# Shaping a nanobody against a PTS sugar transporter IIA subunit

The target was subunit IIA of a PTS sugar transporter from Lactobacillaceae, possibly a single domain of it. The binding site combined helices and loops, with hydrophobic side chains lying among charged ones.

Target sequence: MKDYETRDNLFRSICNELENKHVIKKNFVEQLEEREKVSSTAFGRVAIPHSLQMDALKTQGYIALSPKGIKWGDNENEVNLVFLLAVNKNNKSSYRNIFDDLSQIAVDPKNIVLLIHTKTYKEFIDKLASLL

Starting nanobody: QVQLQESGGGLVQAGGSLRLSCAASGTSLGSLLSGWYRQAPGKEREFVATILRLGLPNYADSVKGRFTISRDNAKNTVYLQMNSLKPEDTAVYYCAVEDFDGLLRFYWGQGTQVTVSS

Predicted structure:
């Protein structure tokens, strides 16, 4: 299972889905990779991949949960929770709170376990709020 | 307009310590993340340490256990405490901030030289 759950595999999978839903343009995966080259967006078991261009067709978060862990590039971190953010610069207001909230709860691995059991974006956000 | 002012570099003996400071203006260090990068002569710029707005840090393997990043939100300043310095730590150290309030851009300081003599 670890062989199928690398950062690069995850990025391709998410970007195919978001492109099919008309959320992003084709070059979004390269933008994510460019940002990761500056410094890893993984902090412990949580990653917050995003682009610097803010040129997505729609602003949308995408949550990926992996109890087994995702190898995050060349980093030794195995990531259980990925919050990927596609941003349209004209509609960006709500996602700053998510990054703050994730960083606040990520220090306790029990919080990550509770979050990985959620099934929808709304359920994830509601659970995250309850842990604050 | 974002401006970053580094300070605290200099010449130090191997095994010594330095503390770098980076004061930000034109943005809050609370945007998304801030951190330190370095570039030795003839090498590409490399990640050293970053810290999220609420204090969760990340370090390059080469500096874990020796360097500590911290922030002071009241002073809008990020710090890098460098202990047990080695000659291979010699580089220009750059402060950087990822600004989340305008465009998602990395803003870079001018850099401060750290030289570790053997």
């Amino acid at each position: 299972m670890k062989d199928y759950e690398t950062r690069d595999n995850l990025f391709r999978s998410i970007c195919n889905e978001l492109e099919n839903k008309h959320v992003i343009k084709k070059n979004f995966v390269e933008q994510l990779e460019e940002r990761e080259k500056v410094s890893s967006t993984a902090f412990g078991r949580v990653a917050i991949p995003h682009s610097l261009q803010m040129d997505a067709l729609k602003t949308q978060g995408y949550i990926a949960l992996s109890p087994k862990g995702i190898k995050w590039g060349d980093n030794e971190n195995e990531v259980n929770l990925v919050f990927l953010l596609a941003v349209n610069k004209n509609n960006k207001s709500s996602y700053r709170n998510i990054f703050d909230d994730l960083s606040q709860i990520a220090v306790d691995p029990k919080n990550i376990v509770l979050l990985i059991h959620t099934k929808t974006y709304k359920e994830f956000i509601d659970k995250l709020a309850s842990l604050l | 307009q974002v401006q970053l002012q580094e300070s605290g570099g200099g010449l130090v003996q191997a095994g010594g310590s330095l503390r770098l400071s980076c004061a930000a203006s034109g943005t809050s260090l609370g945007s998304l993340l801030s951190g330190w990068y370095r570039q030795a002569p003839g090498k590409e710029r490399e990640f050293v340490a970053t810290i999220l707005r609420l204090g969760l840090p990340n370090y390059a393997d080469s500096v874990k256990g020796r360097f500590t990043i911290s922030r002071d939100n009241a002073k809008n300043t990020v710090y890098l405490q460098m202990n047990s310095l080695k000659p291979e730590d010699t580089a220009v150290y750059y402060c950087a901030v990822e600004d989340f309030d305008g465009l998602l851009r990395f803003y870079w300081g001018q850099g401060t030289q750290v030289t570790v003599s053997s």

All structures and binding changes described here were computed, not measured. Residues are numbered sequentially along each chain, not by an antibody scheme.

In the starting model, the binder's CDR1 and CDR2 gathered around target F43, and CDR2 also reached the helix carrying target D100 and Q104. CDR3 spread across target R35, H50, M54 and F99, while framework residues met target V38 and S39. Each mutant made one swap in the best binder so far, called the template.

## 1. L54->Y

With L54->Y in the binder's CDR2, predicted affinity increased relative to the starting template. Leucine had rested against target D100 and Q104. Tyrosine kept both and added target S103, with a backbone hydrogen bond. Nearby, binder L56 gained target A106 and V107, although binder L32 lost target H50 and binder R53 lost its packing against target D100. The larger ring may have seated CDR2 better along this helix. The mutant became the template.

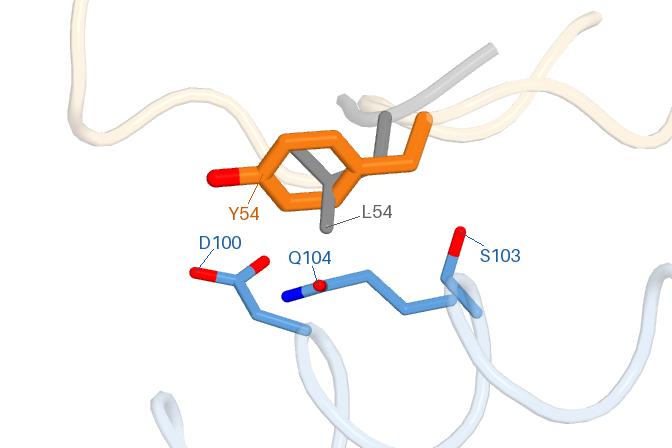
The binder swap L54->Y, with the old side chain in gray, the new one in orange, and target D100, S103 and Q104 in blue. Each close-up shows one of several predicted models, with close polar atoms joined by dashes; the description keeps to bonds found in a majority of the models.

## 2. T50->I

Against the template, T50->I in CDR2 was predicted to make a poorer binder. Both side chains touched target F43, so the extra hydrocarbon found no new partner. Binder L103 gained target M54, but binder Y37 no longer packed against target S39. The bulkier isoleucine may have disturbed that framework contact, and threonine stayed.

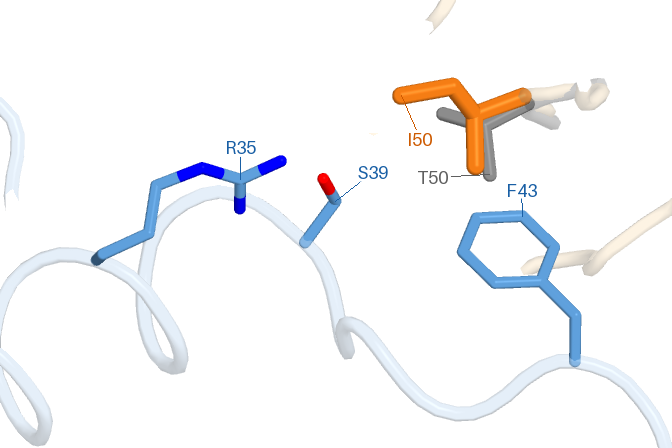
T50->I with target R35, S39 and F43.

## 3. F106->D

By the model's reckoning, the CDR3 mutant F106->D was about as good a binder as the template. Phenylalanine had lain against target R35, V38 and L52, while aspartate reached only the last. Packing also lapsed between binder Y54 and target D100 and between binder E98 and target H50, and binder G102 lost its hydrogen bond to target K92. The ring appeared dispensable, but the swap was not kept.

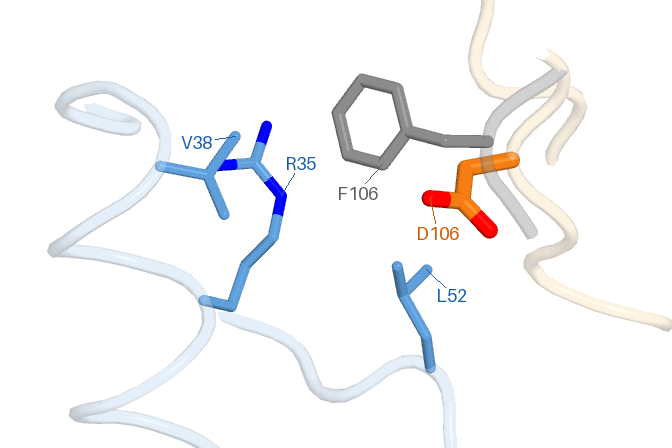
F106->D with target R35, V38 and L52.

## 4. G102->D

Next came G102->D in CDR3, and predicted affinity was maintained. Glycine had made a backbone hydrogen bond to target K92, whereas aspartate found no consistent partner, despite the lysine's opposite charge. That bond probably contributed little. The template was unchanged.

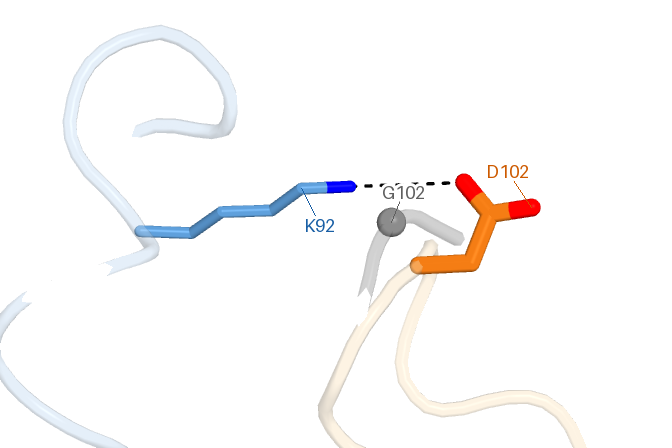
G102->D with target K92.

## 5. E98->W

In the prediction, the CDR3 mutant E98->W seemed to bind far less strongly than the template. Glutamate had formed a salt bridge with target R35 and a hydrogen bond to target H50, while touching target L52. With tryptophan, the binder could not be placed reliably. A large neutral ring cannot replace that charge pairing and may also have crowded the site. Glutamate stayed.

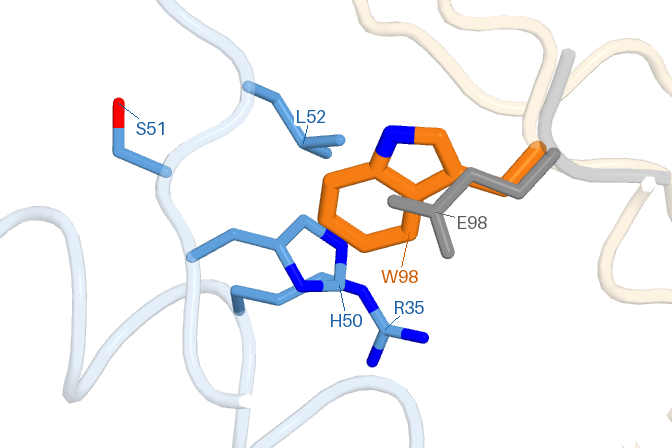
E98->W laid onto the earlier design's pose, with target R35, H50, S51 and L52.

## 6. L104->M

With L104->M in the binder's CDR3, computed affinity roughly matched the template's. Leucine touched only target M54 in this template. The longer, flexible methionine also reached target H50 and V87, and binder L103 picked up target M54. Wider contact brought no evident benefit, so the swap was left behind.

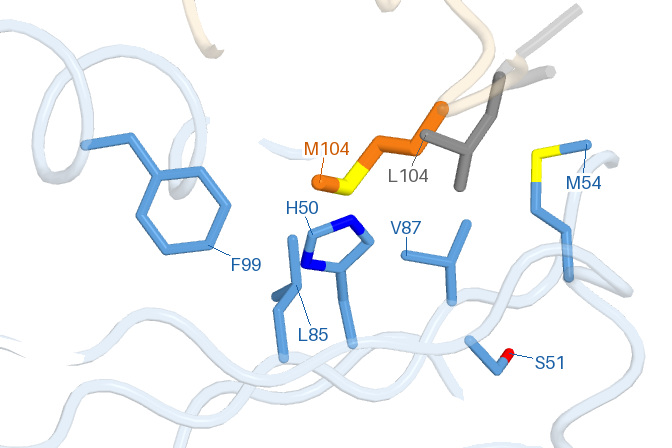
L104->M with target H50, M54, V87 and their neighbours.

## 7. L104->I

Against the template, L104->I was predicted to make a better binder. Isoleucine traded target M54 for target H50 and V87, while binder L103 took up target M54 and K89. Binder G102 lost its hydrogen bond to target K92, and binder F106 lost target R35.

Methionine had reached similar partners without helping, so the contacts alone did not explain the gain. Isoleucine branches close to the backbone, and its stiffer shape may have fitted this patch better. The mutant became the template, now carrying L54->Y/L104->I.

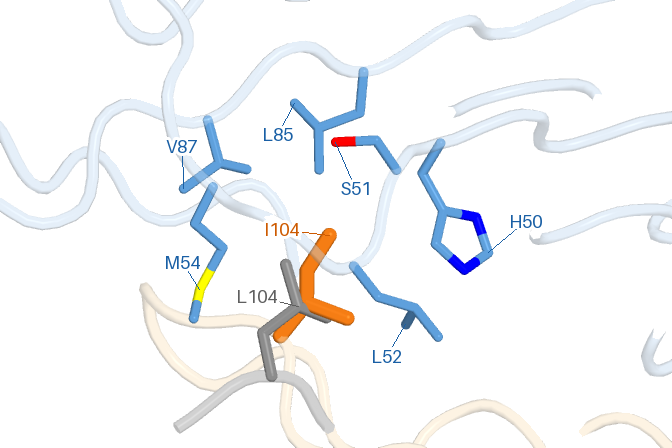
L104->I with target H50, M54, V87 and their neighbours.

## 8. Y54->I

By the model's reckoning, Y54->I gave a weaker binder than the template. Isoleucine kept tyrosine's contacts with target S103 and Q104 and added target V107. Binder F100 gained a backbone-to-backbone hydrogen bond with target Y95, and binder D101 settled against target R96. However, binder L56 lost target V107, and binder I104 lost target V87. Those hydrophobic contacts may have mattered more than the additions. Tyrosine stayed.

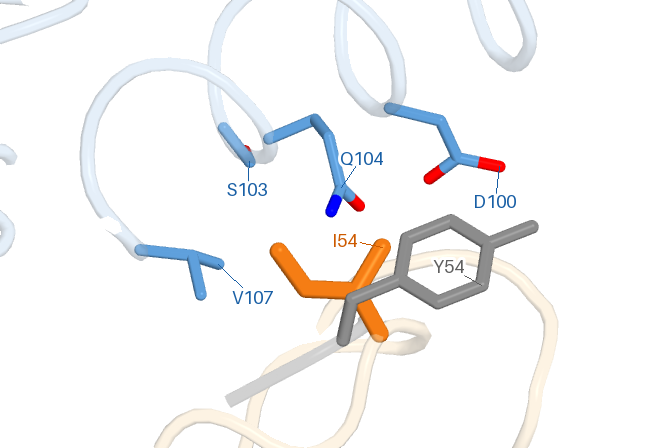
Y54->I with target D100, S103, Q104 and V107.

## 9. Y54->L

Y54->L restored the starting residue, and predicted affinity worsened. Leucine touched target S103 and Q104, as tyrosine had, and binder F106 regained target R35. Yet binder L56, L103 and I104 lost target V107, K89 and V87, respectively. With either aliphatic residue at position 54, binder L56 missed target V107, suggesting that tyrosine helped partly by positioning its neighbour. The template kept Y54.

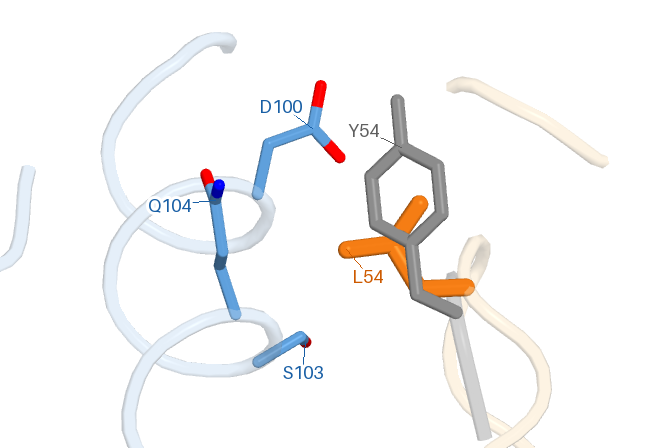
Y54->L with target D100, S103 and Q104.

## 10. L103->Y

As modelled, the CDR3 mutant L103->Y seemed to bind about as strongly as the template. Both residues lay against target M54, K89 and K92, and tyrosine added a hydrogen bond to the last. Such a bond to a flexible lysine may do little more than replace one with water. Leucine was retained.

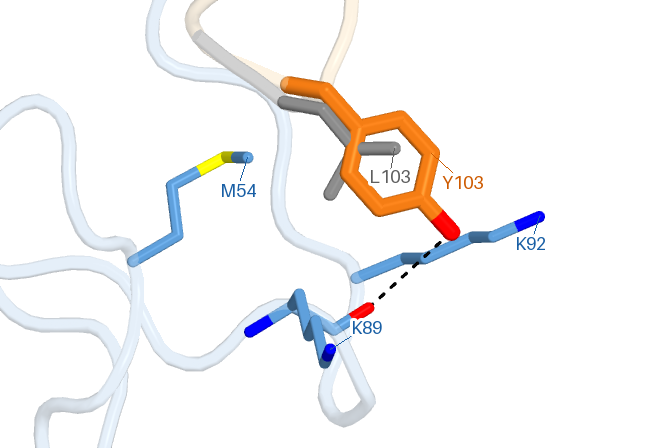
L103->Y with target M54, K89 and K92.

## 11. E98->L

With E98->L on the binder, predicted affinity fell far below the template's. Leucine could supply neither glutamate's salt bridge to target R35 nor its hydrogen bond to target H50, and no trustworthy arrangement of the complex emerged. Because leucine is much nearer glutamate's size than tryptophan is, lost polar pairing was a likelier common cause than bulk. The swap was discarded.

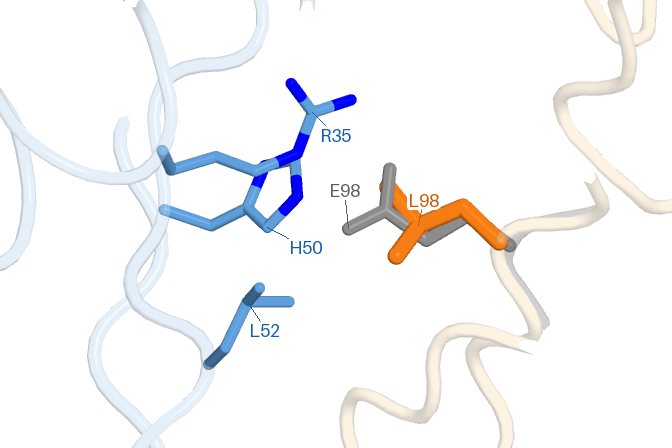
E98->L laid onto the earlier design's pose, with target R35, H50 and L52.

## 12. L33->I

Against the template, L33->I in CDR1 was predicted to make a far better binder. Leucine had touched target F43. Isoleucine kept that contact and reached target I48, which binder F100 now met too. The two side chains are isomers, so the gain probably came from shape: moving the branch may have allowed a closer fit to this hydrophobic patch. The mutant became the template.

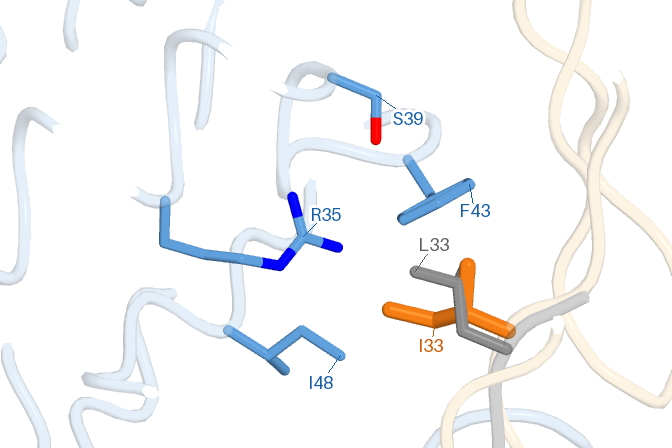
L33->I with target R35, S39, F43 and I48.

## 13. F106->Q

By the model's reckoning, F106->Q bound about as well as the template. Glutamine kept target L52 but gave up target V38. Binder F100 also lost target I48, and binder I104 lost target M54. As with aspartate, a polar residue was tolerated here, suggesting that the ring carried little of the interface. The swap was not carried forward.

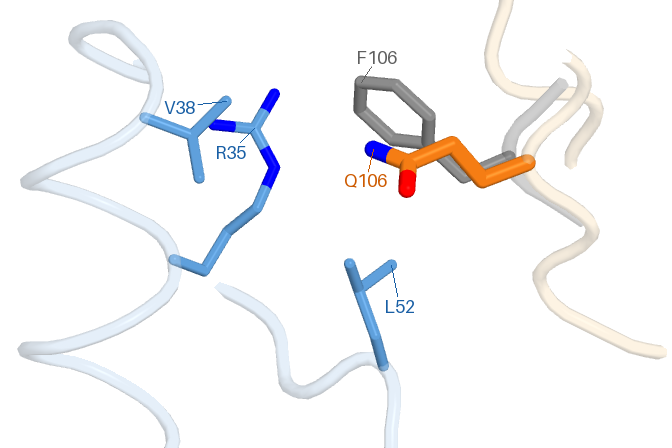
F106->Q with target R35, V38 and L52.

## 14. I104->T

After I104->T, computed affinity worsened relative to the template. Isoleucine had contacted target H50, M54 and V87, whereas threonine only grazed target M54. Binder F106 gained target R35, and binder F100 lost target I48. Threonine branches like isoleucine but is smaller and polar, so the position apparently needed hydrophobic bulk as well as shape. Isoleucine stayed.

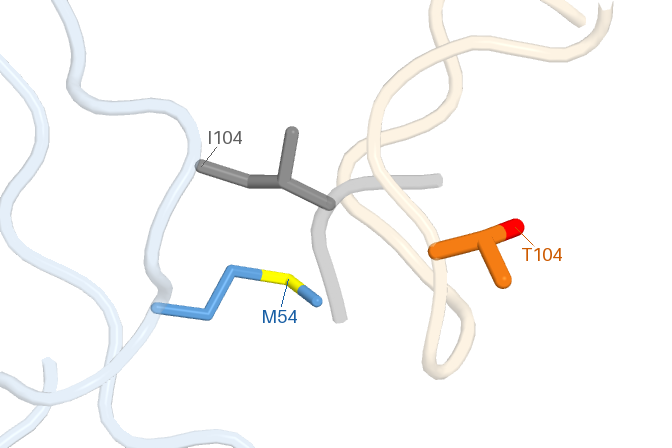
I104->T with target M54, the old binder laid onto the new pose.

## 15. F100->L

In the prediction, the CDR3 mutant F100->L seemed to bind about as strongly as the template. Leucine preserved the contacts with target H50, L85 and F99 but missed target I48. A smaller hydrophobic residue apparently sufficed, which also suggested that the gain from L33->I owed little to binder F100 reaching target I48. Phenylalanine was retained.

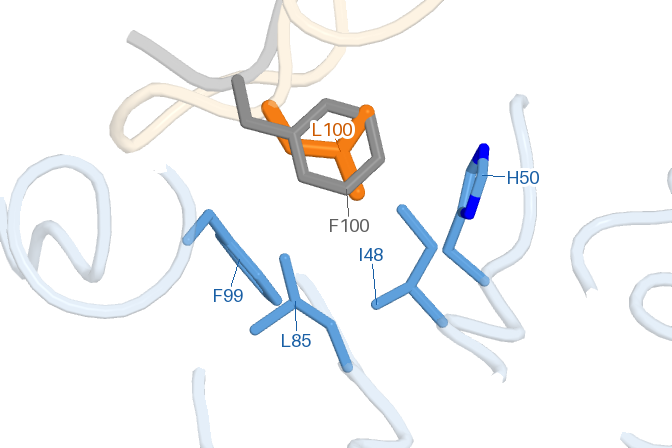
F100->L with target I48, H50, L85 and F99.

## The resulting design

The best design carried L33->I/L54->Y/L104->I. It was predicted to bind far better than the starting nanobody, with a confidently modelled interface.

Final sequence: QVQLQESGGGLVQAGGSLRLSCAASGTSLGSLISGWYRQAPGKEREFVATILRYGLPNYADSVKGRFTISRDNAKNTVYLQMNSLKPEDTAVYYCAVEDFDGLIRFYWGQGTQVTVSS

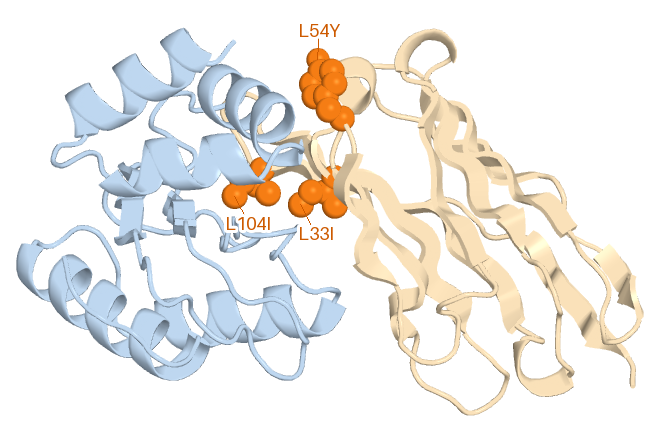
The whole final complex, with the target in pale blue, the binder in pale orange, and the side chains changed by L33->I/L54->Y/L104->I as orange spheres.

## What this target wants from a binder

The predictions favored a polar anchor combined with well-fitted hydrophobic side chains. The anchor was binder E98, paired with target R35 and H50. Isoleucine was preferred at binder position 33, against target F43 and I48, and at binder position 104, against target H50, M54 and V87. Tyrosine did best at binder position 54, along target D100, S103 and Q104, with binder L56 reaching target V107.

Other binder positions were more forgiving in the models: 100 accepted leucine, 102 aspartate, 103 tyrosine, and 106 aspartate or glutamine, all without clear gain.

The predictions argued most strongly against replacing binder E98 with a hydrophobic residue. They also disfavored isoleucine in place of binder T50, leucine or isoleucine at binder position 54, and the small, polar threonine at binder position 104.